The target is a YebG family protein from Desulfobacterales.

Target sequence: MAVEVRYHVIRNGKEVGMYTSKKEADEHDKMLDIAEKLFVFIGKAENVDIKEDSLDELTVYLSRNREEVIRILKNIKPKMPQAKAAASGIDDDKKAEDKPGKGKKK

Starting binder sequence: GITIEVIIPKDDNFDPVIYIDPENKTLKIVLQSKKDESKEYGIIEIDLLKPPQYGEVDKPFKPGASPVKIAEVIIKVFPVEIKLVLNN

Backbone model:
């Protein structure tokens, strides 16, 4: 007897993804949950005027790339492709990382 | 949210039976023999708990979002479809 299980990621009553792995579905659903929380958080900003459609896209981008966003928030040097780091990034990296004392943790 | 679709092929000798364990937030589906309903054998157990984890607290900004739905399970035993919606 072959039982099939499908995991459908749903937003606003609409399917946005289907997976046969619970892990993949959970990861996509988690990404969207975080994007929705970012949407609410950024929407509270008083001095920022962003159109709703653009805010939707921005928050998904931030959530999908949240590991890098966390590095930025902690003021940690981002990972760079070797060729571009050799070509241009050296001064920017050093300026950003040599500032004393702010946001250091762990 | 996630909707879980469970597709169980029709079987002349067995009926599917669904058990819900609210304490463990699981759904268990067994096949029960049509000839002897005391004979059951488990085919799947589904974890209904979802882990959202940024600590947003109380106000969805989009009115259509429903934070009270944890899972929706659709069980298809041809030709019948069973849809379960778990709240809170």
């Amino acid at each position: 007897m072959a039982v099939e299980v499908r995991y459908h990621v749903i937003r606003n009553g609409k399917e946005v993804g289907m997976y046969t792995s619970k892990k993949e579905a959970d990861e996509h659903d988690k990404m969207l949950d975080i994007a929705e929380k970012l949407f609410v958080f950024i929407g509270k900003a008083e001095n920022v005027d962003i159109k709703e459609d653009s805010l939707d896209e921005l928050t998904v981008y931030l959530s999908r790339n949240r590991e890098e966003v966390i590095r930025i928030l902690k003021n940690i040097k981002p990972k760079m492709p070797q060729a571009k780091a050799a070509a241009s990034g050296i001064d920017d990296d050093k300026k950003a990382e040599d500032k004393p004392g702010k946001g250091k943790k762990k | 949210g996630i909707t879980i679709e469970v597709i169980i092929p029709k079987d002349d000798n067995f009926d599917p039976v669904i058990y819900i364990d609210p304490e463990n937030k699981t759904l268990k589906i067994v096949l029960q023999s049509k000839k002897d309903e005391s004979k059951e054998y488990g085919i799947i157990e589904i974890d209904l708990l979802k882990p959202p984890q940024y600590g947003e607290v109380d106000k969805p900004f989009k009115p259509g979002a429903s934070p009270v739905k944890i899972a929706e399970v659709i069980i298809k035993v041809f030709p019948v479809e069973i849809k379960l919606v778990l709240n809170n």

All structures and changes in binding described here are computed predictions, not measurements.

## Variant 1: I2K, P9I, Y54F

The binder edits I2K and P9I in the first strand, with Y54F in a loop, are predicted to be harmful. Neither the starting design nor this variant settles reliably on the target, so there are no contacts to explain the difference. The starting sequence remains the working design.

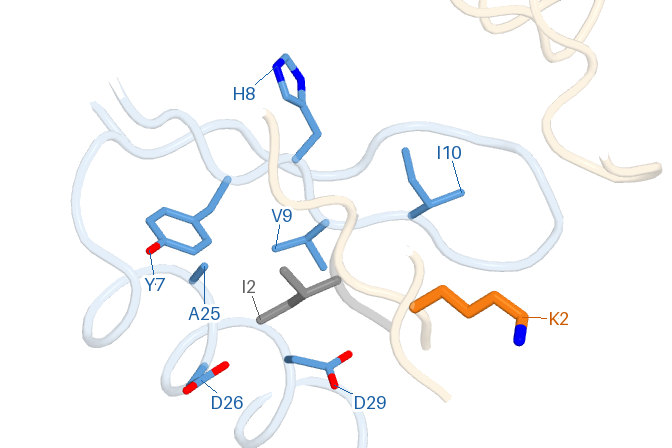
I2K near target Y7, A25, D26 and D29, with the old side chain in gray, the new one in orange and target residues in blue. Each close-up shows one of several predicted models, with close polar atoms joined by dashes; only those that persist from model to model count as bonds in the text.

## Variant 2: D47Q, K59Y, P60F

D47Q in the fifth strand, with K59Y and P60F in the first helix, leaves predicted binding about the same. Binder Q47 only grazes target K22, and neither new aromatic ring finds a lasting partner on the target. The edits are not kept.

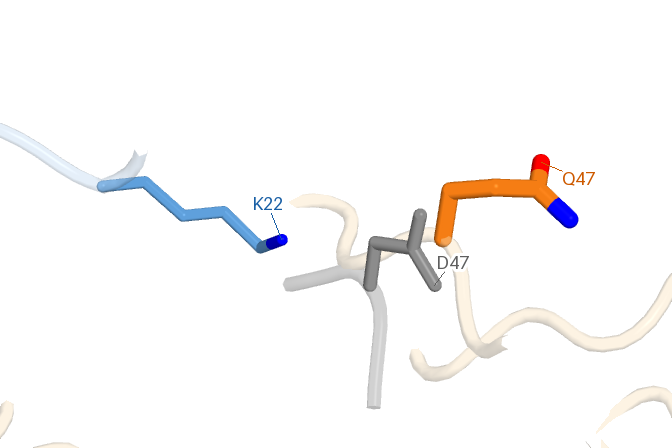
D47Q beside target K22.

## Variant 3: T3I, P63K

With T3I in the first strand and P63K in the first helix, the binder is predicted to bind better. It now has a defined position, in which I3 forms a backbone hydrogen bond with target H8 and rests its side chain against target I10. Isoleucine favors strands and offers I10 a fully nonpolar partner, which threonine does not. Binder K63 stays clear of the target, so T3I is the likelier cause, although the two are not tested apart. This variant becomes the working design.

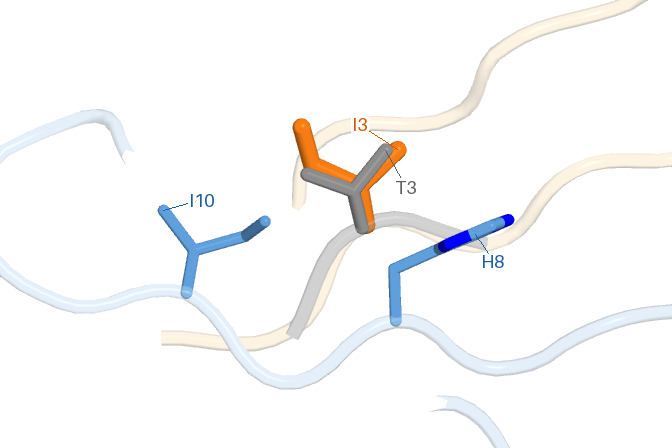
T3I with target H8 and I10.

## Variant 4: G1L, I7K

The first-strand pair G1L and I7K is predicted to bind worse. In the working design, the backbone of binder G1 hydrogen-bonds to target I10 and D29. Binder I7 pairs with the backbone of target E4 and lies against E4 and R6. After the edits, the binder can no longer be placed with confidence. Leucine may crowd the end of the strand, or lysine may sit poorly beside the positive R6. Both edits are dropped.

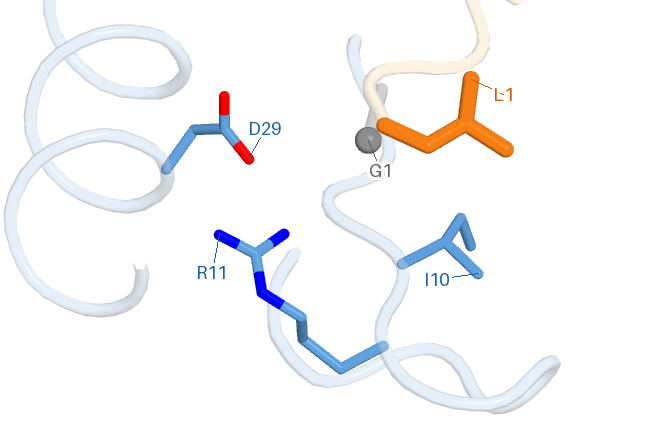
G1L with target I10, R11 and D29.

## Variant 5: I29L, L31K

I29L and L31K, both in the third strand, are predicted to be harmless, with no real gain. Binder position 29 goes from no lasting contact to brushing target V3, while position 31 gives up its contact with target M1. These peripheral changes may be minor or may offset each other. The working design is unchanged.

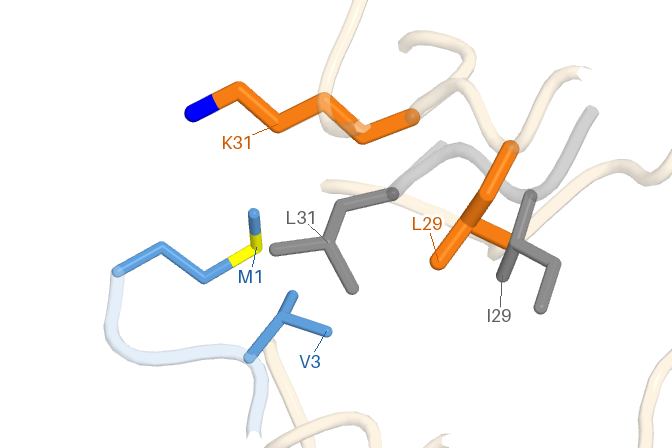
L31K and I29L near target M1 and V3.

## Variant 6: P16L, Q32R

P16L in the second strand and Q32R in the third are together predicted to be helpful. The contacts do not explain why. Binder position 16 is off the interface before and after, and R32 brings a positive charge near target R6, which is normally unfavorable. Binder D11 and L31 also stop packing against target M1, and I43 leaves target V3. Replacing proline restores a backbone NH and might steady the binder's sheet, but that is conjecture. Both edits enter the working design.

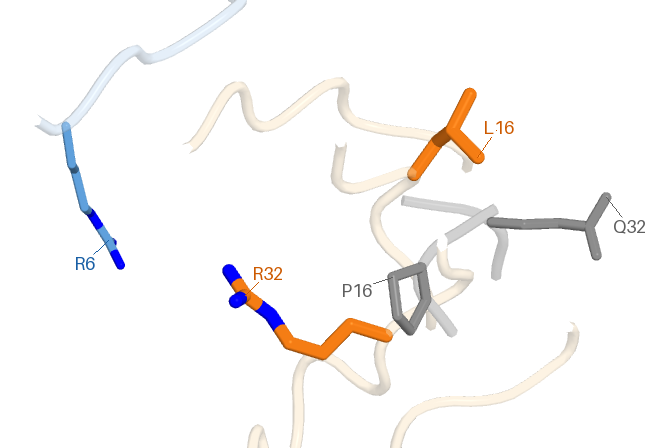
Q32R and P16L with target R6, the old binder laid onto the new pose.

## Variant 7: I2L, E5I

Editing the first strand with I2L and E5I gives a variant predicted to bind far worse. In the working design, binder I2 nestles between Y7 on the target's strand and A25, D26 and D29 on its helix. Binder E5 pairs with the backbone of target R6, lies along its side chain, forms a salt bridge with it and hydrogen-bonds to target H8.

The variant has no dependable binding position. Isoleucine cannot supply the salt bridge or a side-chain hydrogen bond, and leucine's different branching may also fit less well at position 2. Neither edit is kept.

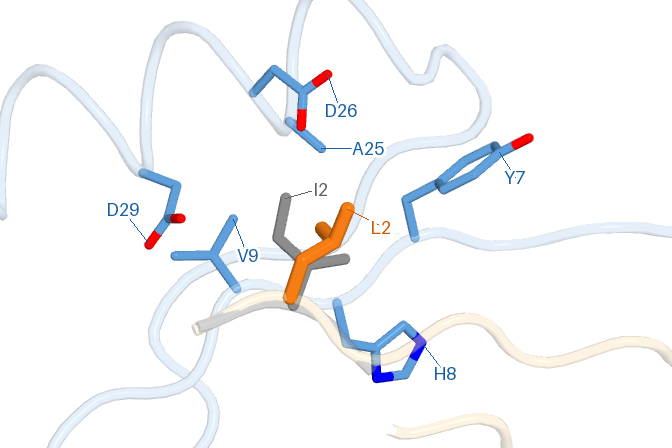
I2L among target Y7, A25, D26 and D29.

## Variant 8: I4E, E5L

I4E with E5L is predicted to be very harmful. Binder I4 had rested against the ring of target Y7, next to the polar contacts of E5, and the model now finds no convincing placement. The edits move the negative charge one step along the strand. Because neighboring side chains in a strand point opposite ways, this probably puts a charge by Y7 and a hydrocarbon by target R6, a mismatch on both faces. The pair is discarded.

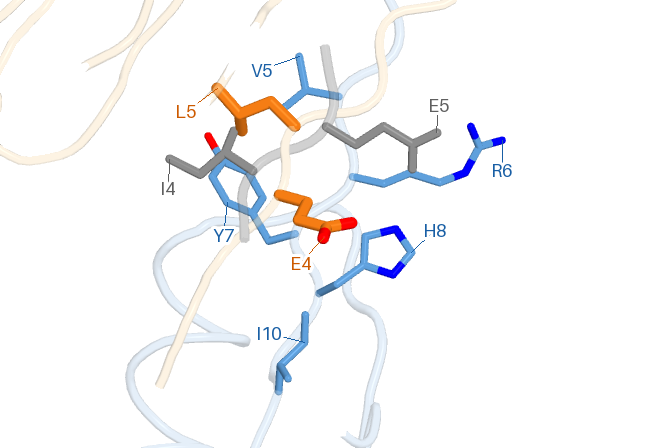
E5L and I4E opposite target V5, R6, Y7, H8 and I10.

## Variant 9: E5L, I8R

Combining E5L with I8R, also in the first strand, is predicted to make binding much worse. The docking again becomes uncertain. Besides removing the charge that pairs with target R6, the edits replace binder I8, a nonpolar partner for target V3, with a long, charged side chain. Either could be responsible, and the working design stays as it is.

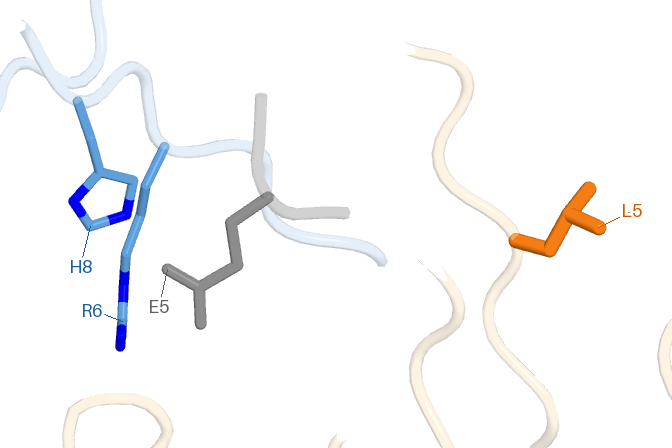
E5L with target R6 and H8, the variant laid onto the earlier design's pose.

## Variant 10: E5L, I8P

The variant carrying E5L and I8P is predicted to bind far worse. No reliable complex forms to preserve the contacts of binder E5 with target R6 and H8, or of I8 with target V3. Proline lacks a backbone NH and tends to disrupt strands, so it could do damage by itself. Still, E5L has now accompanied a large drop with three different partner edits, which points to the glutamate as important. Neither edit is retained.

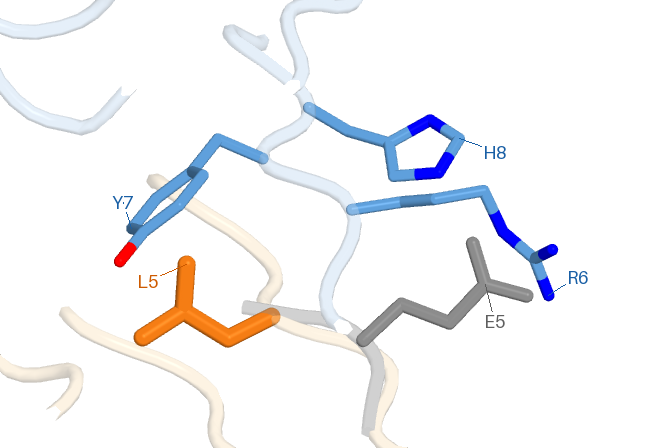
E5L facing target R6, Y7 and H8.

## Variant 11: L31K, L49I, V80K

L31K in the third strand, L49I in a loop and V80K in the third helix are predicted to be very helpful as a group. None of these binder positions holds a contact with the target, before or after. The gain appears in the binder's second helix, where P67 now sits against target V5 and Y7, and V68 against target V3.

This adds a nonpolar patch alongside the paired strands. The edits may act indirectly, by changing how the binder folds or presents that helix, but none can be credited individually. All three join the working design.

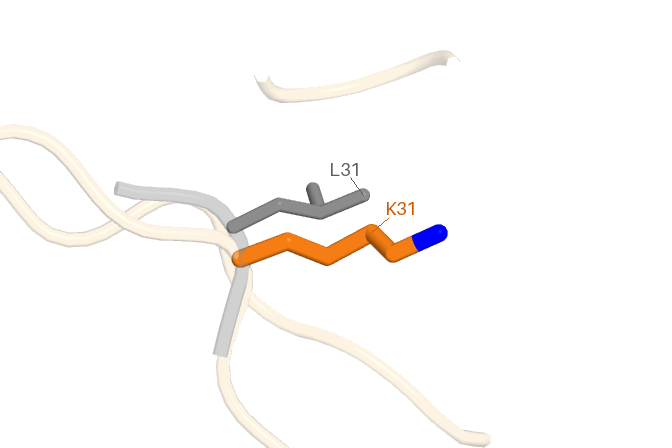
L31K, with no target residue close enough to be drawn.

## Variant 12: I3F, P9L, D11R

Three first-strand edits, I3F, P9L and D11R, are predicted to be strongly harmful. Binder F3 keeps the isoleucine's contacts with target H8 and I10. L9, however, loses the proline's packing against target M1 and A2, and R11 loses the aspartate's faint touch on M1. Nearby, binder I7 parts from target R6 and I8 from target V3.

Binder K10 gains a salt bridge with target E4, and I75 reaches target M1, but these do not compensate. The pattern suggests that this end of the strand has loosened. The edits are dropped.

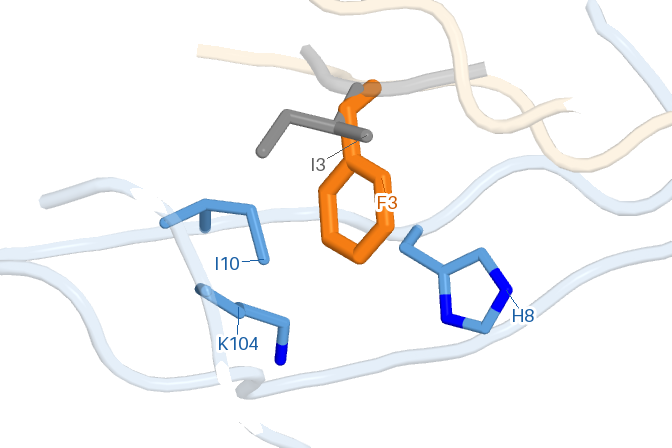
I3F with target H8, I10 and K104, the old binder laid onto the new pose.

## Variant 13: K10H, N13K, V68I

Predicted binding is essentially unchanged by K10H in the first strand, N13K in a loop and V68I in the second helix. Binder positions 10 and 13 have no lasting target contact in either form. The larger I68 keeps the contact with target V3 and extends to V5, so the patch seems to have room for an extra carbon without clearly benefiting. The working design is retained.

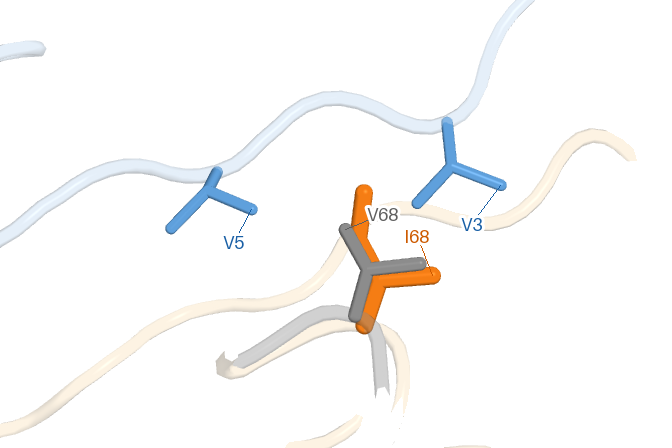
V68I against target V3 and V5.

## Variant 14: N13K, D15N, E45D

N13K in a loop, D15N in the second strand and E45D in the fifth are predicted to be harmless. Old and new side chains alike stay away from the target. The binder becomes more positive, but charge at these sites appears to matter little. The edits are not carried forward.

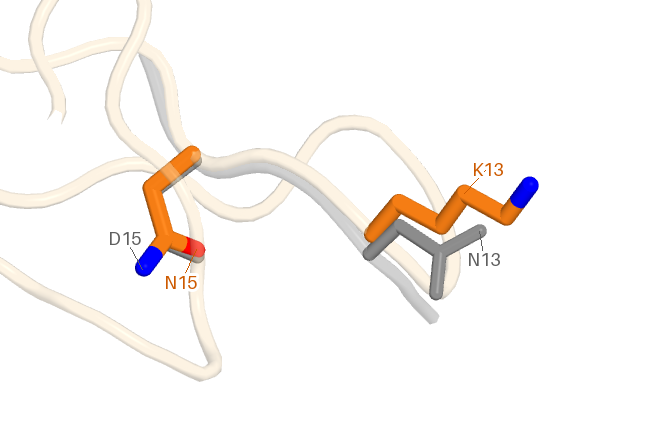
N13K and D15N, with no target residue near enough to show.

## Variant 15: E5Y, K34F, P67F

With E5Y, the loop edit K34F and the second-helix edit P67F, the binder is predicted to bind much worse. Y5 keeps the backbone pairing with target R6 and leans on target H8, but the salt bridge and the hydrogen bond to H8 are gone. F34 loses the lysine's marginal contact with target M1, and F67 fails to take the proline's place against target V5 and Y7.

Binder V68 also leaves target V3, I7 stops packing against target E4, and E37 loses its own salt bridge with R6. The polar and nonpolar patches both suffer, so the cause may be shared. None of the edits is kept.

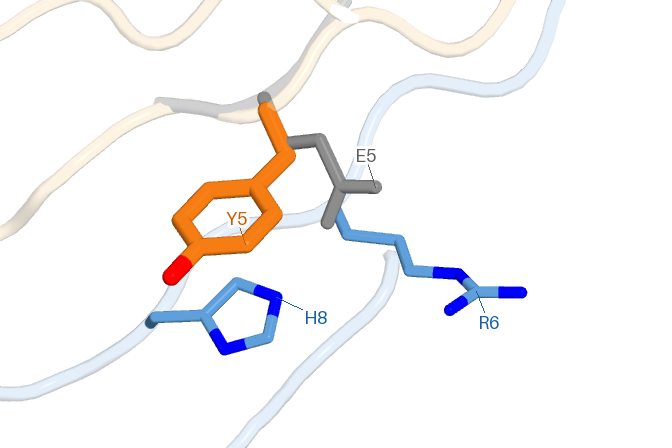
E5Y with target R6 and H8.

## Variant 16: P9I, P67D

Replacing two prolines, through P9I and P67D, is predicted to be very harmful. Binder I9 still meets target M1 but no longer A2. D67 makes no lasting contact, plausibly because a charged group is a poor partner for target V5 and Y7.

The binder also shifts. I2 takes over G1's backbone bond to target I10, and I3 replaces I2 against target Y7 and A25, as though the strand had slipped by one residue. The working design keeps both prolines.

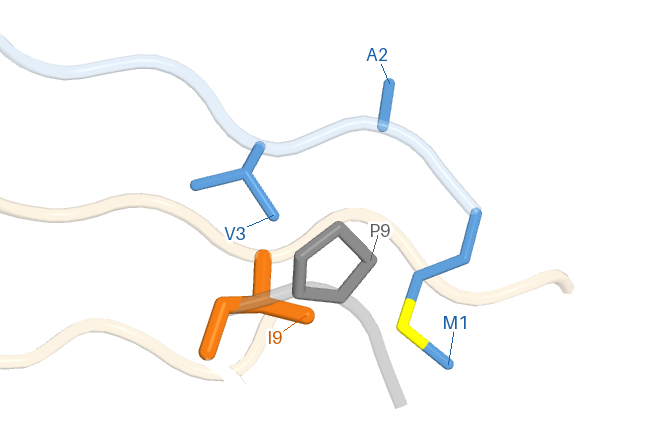
P9I beside target M1, A2 and V3.

## Variant 17: I2V, I8G, K34S

I2V, I8G and K34S each shorten a side chain, and together they are predicted to bind worse. Binder V2 still reaches target Y7, A25 and D29, but not D26. G8 has no side chain to offer target V3, and S34 loses a slight contact with target M1. Binder P67 also comes away from Y7. Thinner packing is a reasonable explanation, perhaps compounded by glycine's flexibility within a strand. The edits are not adopted.

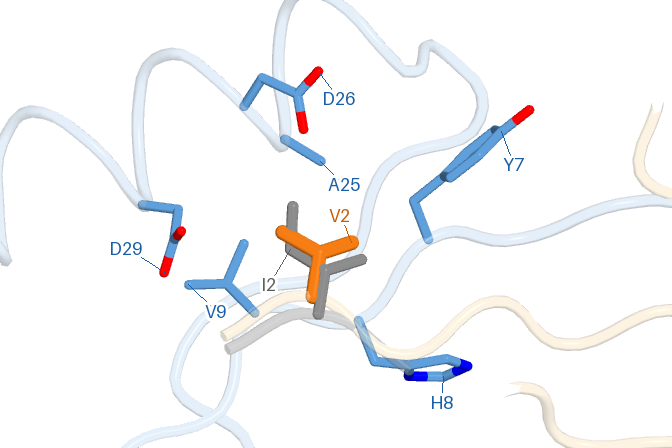
I2V among target Y7, A25, D26 and D29.

## Variant 18: E45D, P51T

E45D in the fifth strand and P51T in a loop make little difference to predicted binding. Neither binder position engages the target before or after, which fits the neutral outcome. The working design stands.

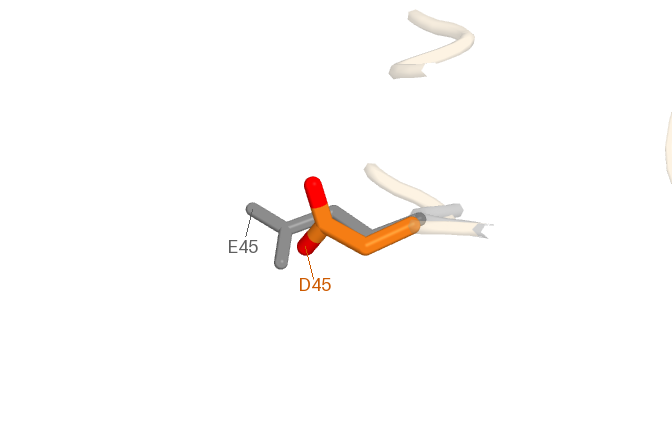
E45D, with no target residue within drawing range.

## Variant 19: I4M, E5R, I7N

The first-strand combination I4M, E5R and I7N is predicted to bind far worse. Binder M4 still contacts target Y7. R5 keeps its backbone pairing and lies against target R6 and H8, but a salt bridge has become two neighboring positive charges. N7 keeps its backbone bond to target E4 while losing the isoleucine's packing against E4 and R6.

Binder E37 also loses its salt bridge with R6, and R32 is no longer near that residue. The surviving backbone bonds suggest that strand pairing alone is not enough without matching side chains. These edits are dropped.

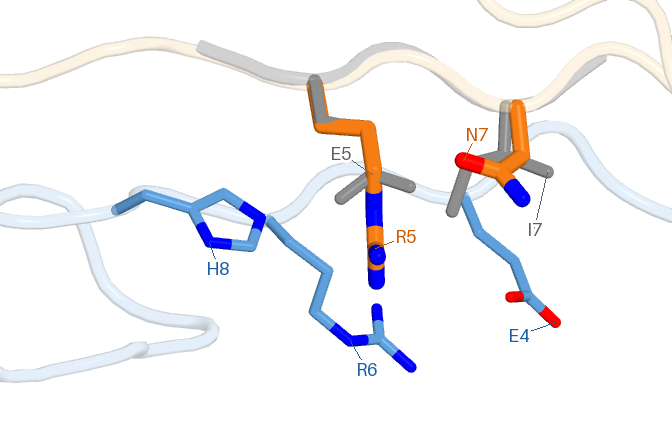
E5R and I7N with target E4, R6 and H8.

## The final design

The best design overall is variant 11, which carries T3I, P16L, L31K, Q32R, L49I, P63K and V80K. It is predicted to bind far better than the start, with a confidently modelled interface.

Final binder sequence: GIIIEVIIPKDDNFDLVIYIDPENKTLKIVKRSKKDESKEYGIIEIDLIKPPQYGEVDKPFKKGASPVKIAEVIIKVFPKEIKLVLNN

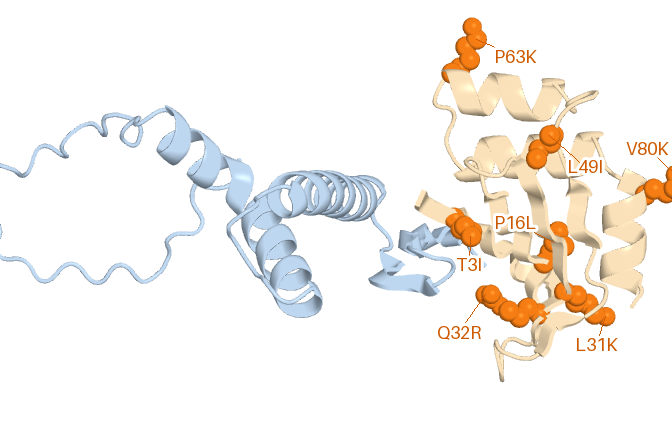
The whole final complex, with the target in pale blue, the binder in pale orange and the side chains that differ from the start as orange spheres.

## What this target wants from a binder

The predictions favor a binder strand running antiparallel to the target's first strand, with binder G1, I3, E5 and I7 hydrogen-bonded through the backbone to target I10, H8, R6 and E4, respectively. Since edits were always made in groups, the side-chain preferences are inferences.

The best-supported preference is glutamate at binder position 5, which matches the charge of target R6 and hydrogen-bonds to H8. Binder E37 adds another salt bridge to R6. Every variant with a nonpolar, aromatic or positive residue at position 5 is predicted to bind far worse.

Around it, the predictions favor glycine at position 1 and isoleucines along the strand: I2 between target Y7 and the helix, I3 against I10, I4 against Y7, I7 against E4 and R6, and I8 against V3. Binder P9 covers target M1 and A2. In the second helix, P67 and a valine or isoleucine at 68 provide compact nonpolar cover for target V3, V5 and Y7.

The predictions argue against putting charged or polar residues at these nonpolar positions, glycine or proline at position 8, or replacements for P9 and P67. Binder positions 13, 15, 45 and 51 appear tolerant, though edits away from the interface can still change how the binder is predicted to sit.